# Designing a nanobody against a lactoylglutathione lyase-like lyase

The target is a bacterial lactoylglutathione lyase-like lyase, possibly one domain of it: MEIKKILTRLYVNDINTAIEFYKKLLNQDCDLRFKYTEMNLELAQIGNILILGGNHEALKPFKDTKATFLVDSVIEFREFLLKNDAVIVRDLKKVPTGMNLTVKHLDGTIVEYVEHKNINS

The starting nanobody, numbered sequentially along its chain: QVQLVESGGGLVQPGGSLRLSCAASGFTLSDFPVNWYRQVPGQGLEWVTSINTGGKTEYADSVKGRFTVSRDNPKSTVSLQMNSLKPEDTGVYYCMAVLDWKGGKGHWGQGTQVTVSS

Predicted complex (target, then binder):
């Protein structure tokens, strides 16, 4: 069981201002930026920060999730989390890039666990 | 094995047109939203346009009305039609497939040069 990376989710109304601020704060470029028009959102990643930008209504369905944990095995983490008083919010879901799991931790924090397929040579 | 390749760049005079193509191999591009970015000399990476899996599009204000993005899902390609080109449009254009926005994963092409010069 290994956590490979933690992405902190930030929810903002003005993504352009947030990107400028976090680029300067972290001294890093924005390495992912994307308009998600179906959800009226814009997204950006700078280092370990994932920013979702939109108005209040667009953000509302997503604001409860505080982080993404990139892990080696969502199945192993699922087993561990259930033994440690966590509650499944959205169970295992296969996606083209791997597998996802959304869990509420015992303290009420909602986290999405993500496993990516290893496409290494 | 997984590749995303841009093509169609070149030298064009102001007011001219170019059609860029973004082709995927090793994965099904129709499963993913696609973005176009450009690297302008002396500036950072700039978002240009997006097209989602259902064909809905969005454009940066600087290109709206001049650029049109489209996708051909059977061919696993996305195209960017660029009309009324200006010297300010000069740069390296990249397509990027959004593989997992929740995990921050995207796949980038290597870029194609567009030069708009009189």

All structures and effects on binding described here are computed estimates, and none has been checked by experiment.

## CDR2 and CDR3

Q: What does S50T+L99Q, spanning the binder's CDR2 and CDR3, do to the starting design?

A: It is predicted to weaken binding. Thr50 adds a methyl group and Gln99 replaces a hydrophobic side chain with a polar one. Neither sequence docks in a reliable orientation, so no contact accounts for the decline, and the starting design remains the parent sequence.

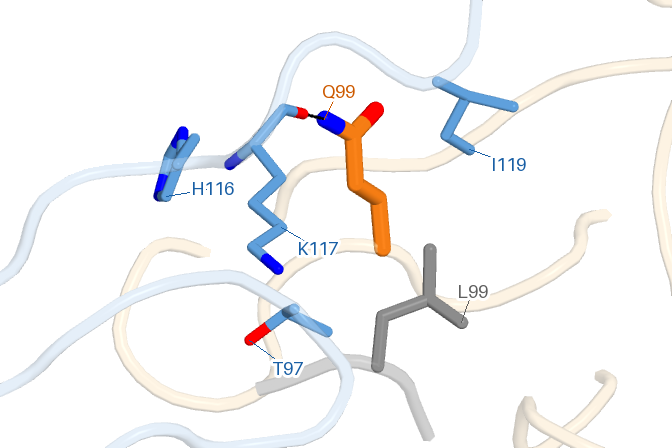
L99Q near target Thr97, His116, Lys117 and Ile119, with the old side chain gray, the new one orange and target residues blue. Throughout, dashed lines are the polar contacts of just the one model drawn; only those that persist from model to model count as bonds in the text.

Q: How does D100T in CDR3 fare?

A: The mutant is inferior by the score and is set aside. Threonine removes a negative charge, but with the binder's placement uncertain before and after, the cause is unknown.

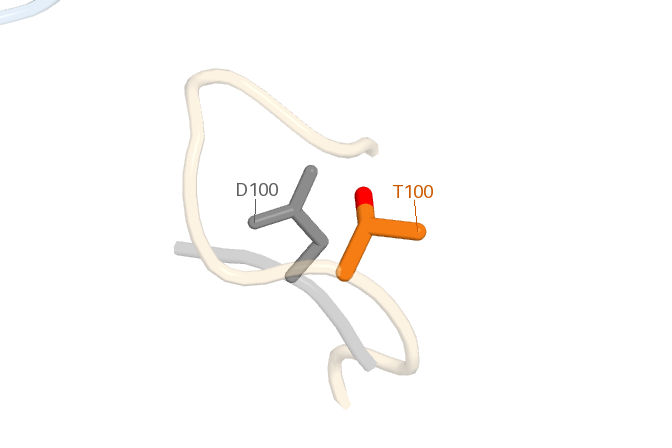
D100T, with the old binder overlaid on the new pose and no target residue close enough to draw.

Q: What about L99S, also in CDR3?

A: The modelled interaction gets weaker. Serine gives up leucine's hydrophobic bulk, though there is still no dependable complex in which to trace the effect. The parent sequence stands.

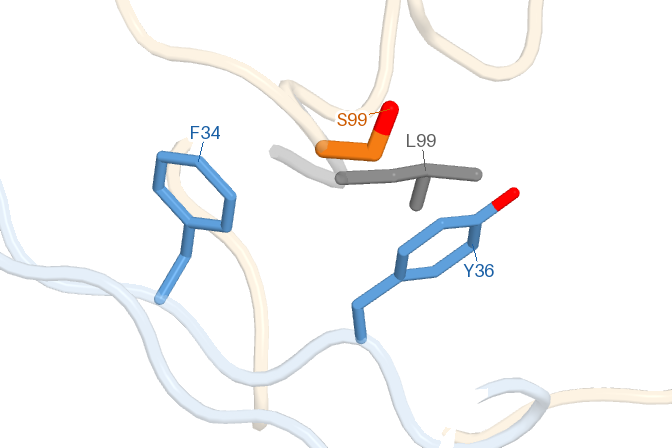
L99S near target Phe34 and Tyr36, with the old binder overlaid on the new pose.

Q: What follows from the CDR3 pair K102R+G106V?

A: The modelled interaction gets stronger, and this mutant becomes the parent sequence. A credible complex now appears. Binder Arg102 forms a salt bridge with target Glu112, packs against it and Asn100, and hydrogen-bonds through its backbone to Thr68, although it also lies near the positive Arg90. Binder Val106 rests on target Leu32 and Phe34, offering a hydrophobic surface that glycine lacks. Both changes make chemical sense, but their shares of the gain cannot be separated.

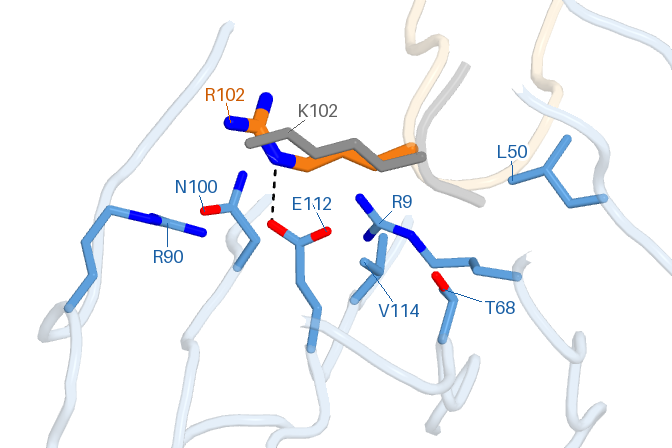
K102R among target Arg9, Thr68, Arg90, Asn100, Glu112 and Val114.

Q: What happens with G103S, in the same loop?

A: This mutation is predicted to strengthen binding and is carried forward. Binder Gly103 only grazed target Leu7, Gln45, Leu70 and His116, whereas serine hydrogen-bonds to His116, a plausible source of the gain.

The rest of the interface shifts too. Binder Asp31 meets target Pro96, and binder Ser50 and Lys56 hydrogen-bond to target Thr37. In exchange, binder Pro33, Asn35 and Tyr37 lose contacts with the target strand from Phe34 to Tyr36.

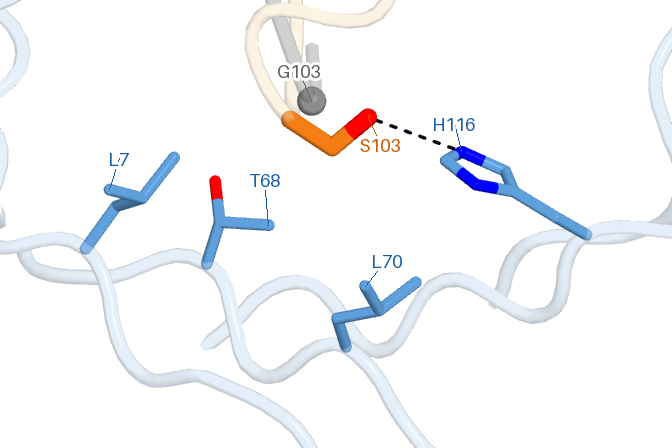
G103S beside target Leu7, Thr68, Leu70 and His116.

Q: How does L99S behave in this parent sequence?

A: Predicted binding is much weaker, so Leu99 stays. The mutant has no trustworthy docking position. Binder Leu99 only brushes target Thr97 and Ile119, which hardly explains such a loss. It may instead support the shape of CDR3.

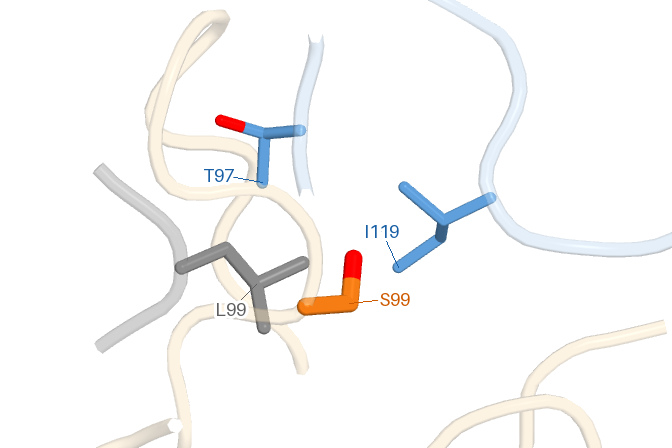
L99S near target Thr97 and Ile119, overlaid on the parent's pose.

Q: What is the effect of R102Y in CDR3?

A: By the score it is far inferior, and it is dropped. In the parent sequence, binder Arg102 lies against target Glu112 and Val114, makes a salt bridge with the former and keeps its backbone bond to Thr68. With tyrosine, no reliable complex emerges. A neutral ring cannot replace the salt bridge, which seems to be worth more than relief from the like charges of target Arg9 and Arg90.

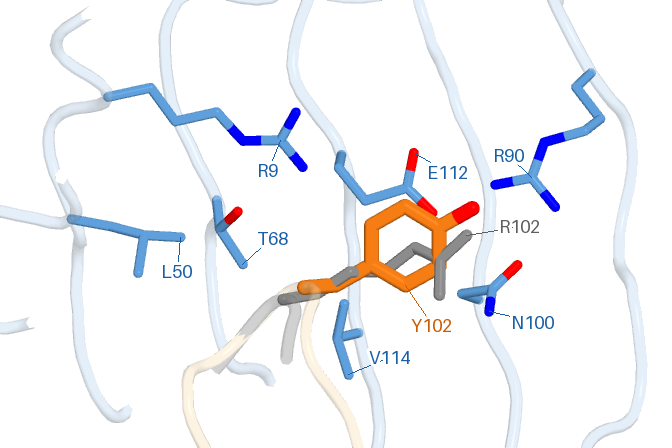
R102Y among target Arg9, Thr68, Arg90, Glu112 and Val114.

## Contacts of the three CDR loops

Q: What does N52S do in CDR2?

A: The modelled interaction gets much stronger, making this the new parent sequence. Binder Asn52 made only glancing contact with Glu38, on a target helix. Serine both packs against that glutamate and hydrogen-bonds to it.

The shorter side chain may also let the binder seat better. Binder Pro33 returns to target Tyr36, binder Asn35 regains its hydrogen bond to the backbone of target Lys35, and binder Lys56 adds one to target Asn40.

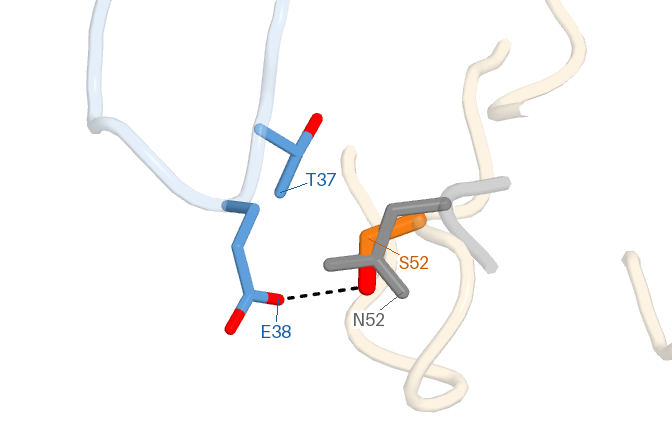
N52S beside target Thr37 and Glu38.

Q: How does D31E+S103R, in CDR1 and CDR3, compare?

A: It is predicted to weaken binding greatly and is not kept. Binder Glu31 lies on target Pro96 just as aspartate did. Binder Arg103 presses against target His116 but lacks serine's hydrogen bond. Binder Arg102 is no longer close to target Arg90, yet that relief does not rescue the mutant. The missing bond is a reasonable suspect, though neither mutation is isolated here.

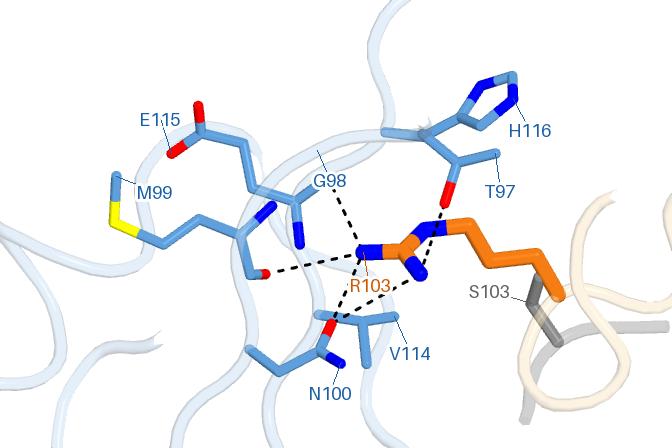
S103R near target Thr97, Asn100, Val114 and His116.

Q: Where does R102P in CDR3 lead?

A: It leads to a far weaker modelled interaction, and the parent sequence is retained. The binder no longer docks convincingly. Proline cannot make arginine's salt bridge to target Glu112, and its constrained backbone may disturb the bond to target Thr68. As with tyrosine, losing the charge pair is a likely contributor.

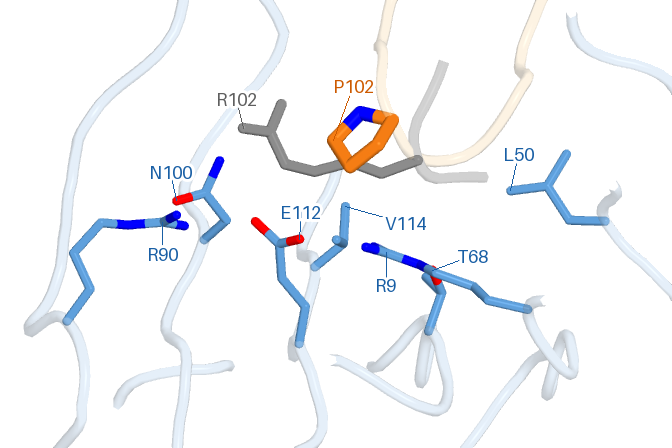
R102P overlaid on the parent's pose, among target Arg9, Thr68, Arg90, Glu112 and Val114.

Q: What comes of S103L+G104I, two adjacent CDR3 mutations?

A: The mutant is far inferior by the score and is discarded. Binder Leu103 spreads over target Val95, Thr97, Gly98, Val114 and His116, with a backbone hydrogen bond to His116 replacing the serine's. Binder Ile104 reaches target Leu50, whereas glycine only skimmed Leu7, Leu32 and Gln45.

Binder Arg102 and Val106 also gain packing, against target Arg90 and Phe34 respectively. However, binder Asp31 and Phe32 lose their hold on the target loop at Pro96 and Thr97. The added bulk may displace CDR1, so extra local contact need not improve the whole interface.

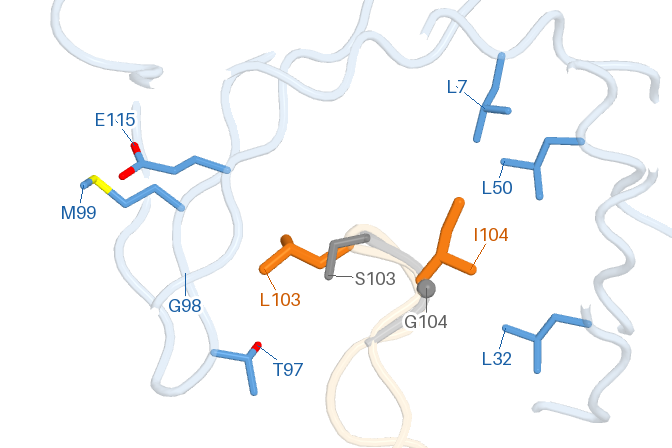
S103L+G104I near target Leu7, Leu32, Leu50, Thr97 and Gly98.

## CDR2 and neighboring contacts

Q: What is the result of T57S in CDR2?

A: Predicted binding is essentially unchanged, and the parent sequence keeps Thr57. Either residue makes only marginal contact with target Thr37, so the methyl group appears to matter little. Binder Leu99 gains packing against target Ile119 without a clear benefit.

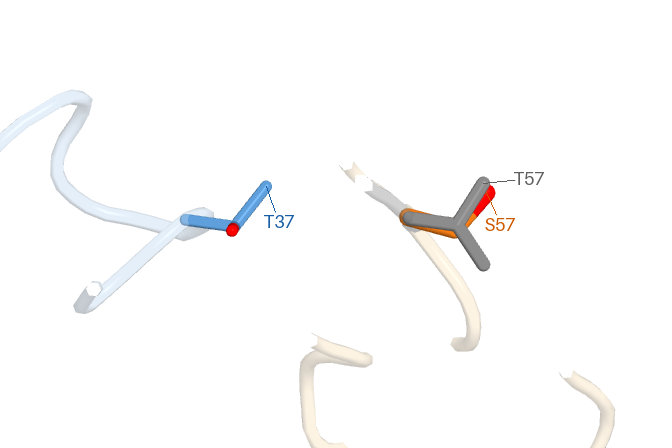
T57S beside target Thr37.

Q: How does S50K+S103R, in CDR2 and CDR3, turn out?

A: The modelled interaction gets much weaker, and both serines are retained. Binder Ser50 hydrogen-bonds to target Thr37, and binder Ser103 to target His116. With long, positive side chains at both sites, the binder has no dependable placement. Crowding or lost hydrogen bonds could be responsible, and the fault could lie with either mutation or both.

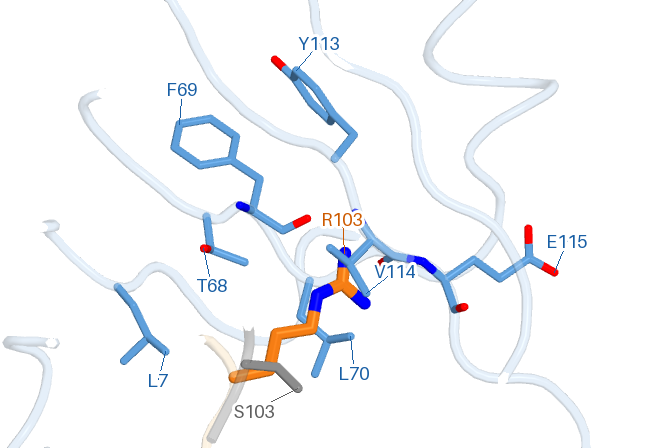
S103R overlaid on the parent's pose, near target Leu7, Thr68, Leu70 and Val114.

Q: And S52K in CDR2?

A: A large loss of binding is predicted, so Ser52 stays. Lysine might seem a natural partner for target Glu38, but it forms no salt bridge and loses serine's hydrogen bond there. Instead it packs against target Thr37 and Glu38 and bonds to the Thr37 backbone.

Nearby, binder Ser50 trades its hydrogen bond to target Thr37 for packing, and binder Lys56 stops packing there. Binder Tyr37 switches its hydrogen bond from the backbone of target Arg33 to that of Lys35. Together with the asparagine result, this suggests that position 52 suits a short hydrogen-bond donor.

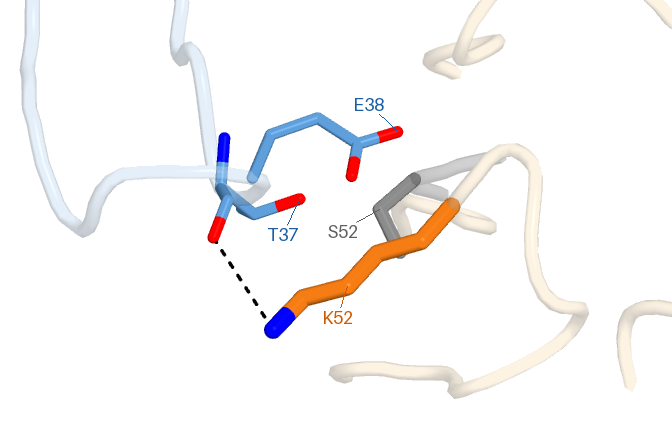
S52K beside target Thr37 and Glu38.

## CDR1, CDR3 and the target surface they face

Q: What does N35E do in CDR1?

A: It is far inferior by the score and is not adopted. Like asparagine, binder Glu35 hydrogen-bonds to the backbone of target Lys35, and it adds packing against that residue and Phe34. Yet binder Ser50 loses its bond to target Thr37, and binder Trp101 loses contact with target Met39. A longer, charged side chain with no salt bridge may be costly to bury and may unsettle these neighbors.

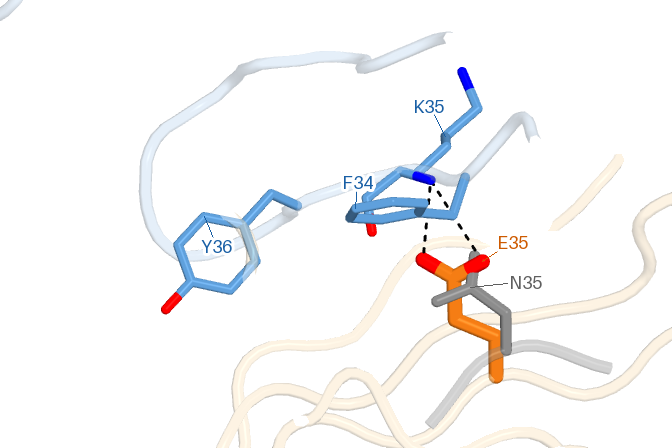
N35E against target Phe34, Lys35 and Tyr36.

Q: What happens with P33R+V106R, in CDR1 and CDR3?

A: This pair is predicted to weaken binding sharply, and the parent sequence stands. Binder Pro33 lies on target Tyr36 and binder Val106 on target Leu32, both compact, nonpolar contacts. With two arginines, no convincing complex is found. Large charged groups probably fit these surfaces poorly, although their individual effects are unknown.

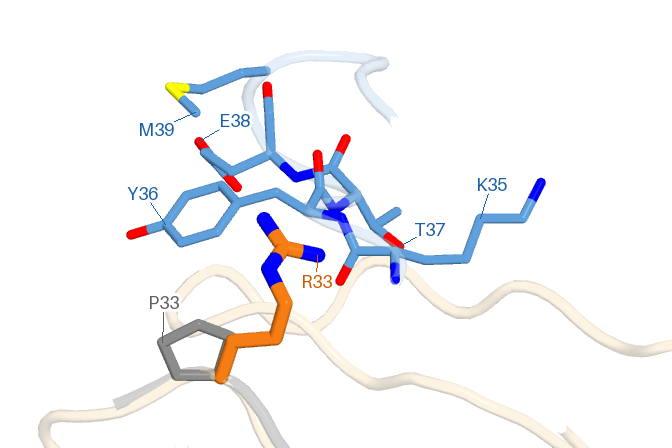
P33R overlaid on the parent's pose, near target Lys35, Tyr36, Thr37, Glu38 and Met39.

Q: How does D31A in CDR1 fare?

A: The modelled interaction holds about level, and Asp31 is kept. Alanine rests on target Pro96 as aspartate does, so this contact seems not to need a carboxylate.

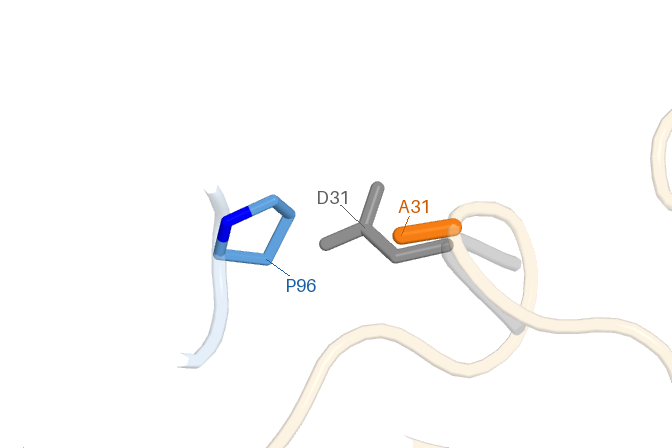
D31A beside target Pro96.

Q: What is the effect of V98A in CDR3?

A: Modelled binding becomes much weaker, so Val98 remains. Valine touches both target Phe34 and Tyr36, while alanine reaches only Phe34. Binder Trp101 also loses Phe34, and binder Asp31 and Phe32 lose target Pro96 and Thr97 respectively. New packing between binder Leu99 and target Thr97 does not compensate. Valine's branches probably fill a space that keeps the surrounding contacts in place.

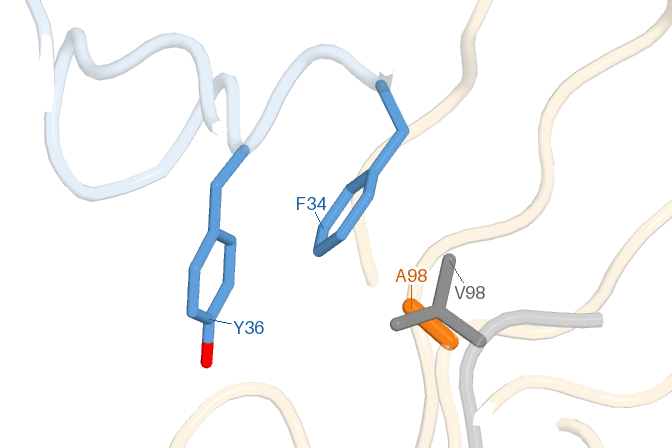
V98A against target Phe34 and Tyr36.

## The whole interface

The best design carries N52S+K102R+G103S+G106V. It is far superior to the start by the score and has a confidently predicted interface.

Its sequence is: QVQLVESGGGLVQPGGSLRLSCAASGFTLSDFPVNWYRQVPGQGLEWVTSISTGGKTEYADSVKGRFTVSRDNPKSTVSLQMNSLKPEDTGVYYCMAVLDWRSGKVHWGQGTQVTVSS

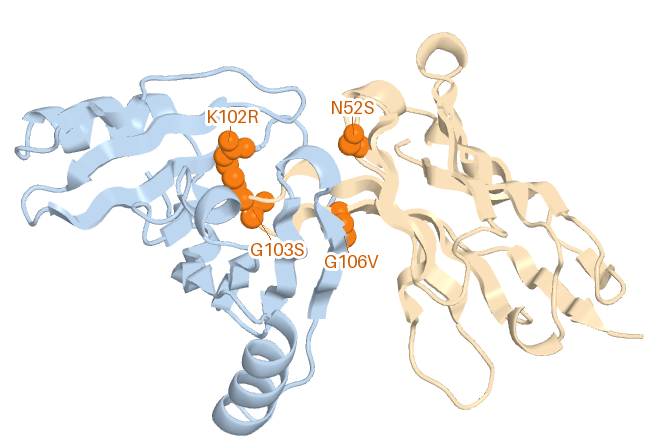
The whole final complex, with the target pale blue, the binder pale orange and side chains that differ from the start as orange spheres.

The predictions favor hydrophobic cover for target Leu32, Phe34 and Tyr36, supplied by binder Pro33, Met96, Val98, Trp101 and Val106. Trp101, never mutated here, also reaches target Arg9, Met39, Leu43, Leu52 and Phe62. Binder Phe32 covers target Pro96 and Thr97, and leucine is preferred to serine at binder position 99 despite its sparse contacts.

Around this core, the models favor precise polar pairings. Binder Arg102 meets target Glu112, and binder Asn35 and Tyr37 bond to the target strand's backbone. Small serines at binder positions 50, 52 and 103 bond to target Thr37, Glu38 and His116 respectively. Binder Glu58 pairs with target Lys35, and binder Asp100 bonds to target His116.

The predictions argue against replacing Arg102 with tyrosine or proline, shrinking Val98, or placing longer charged residues at binder positions 35 and 52. Combined mutations also caution against bulk at 50, 103 and 104 and against arginines at 33 and 106. Alanine at 31 and serine at 57 appear to be tolerated.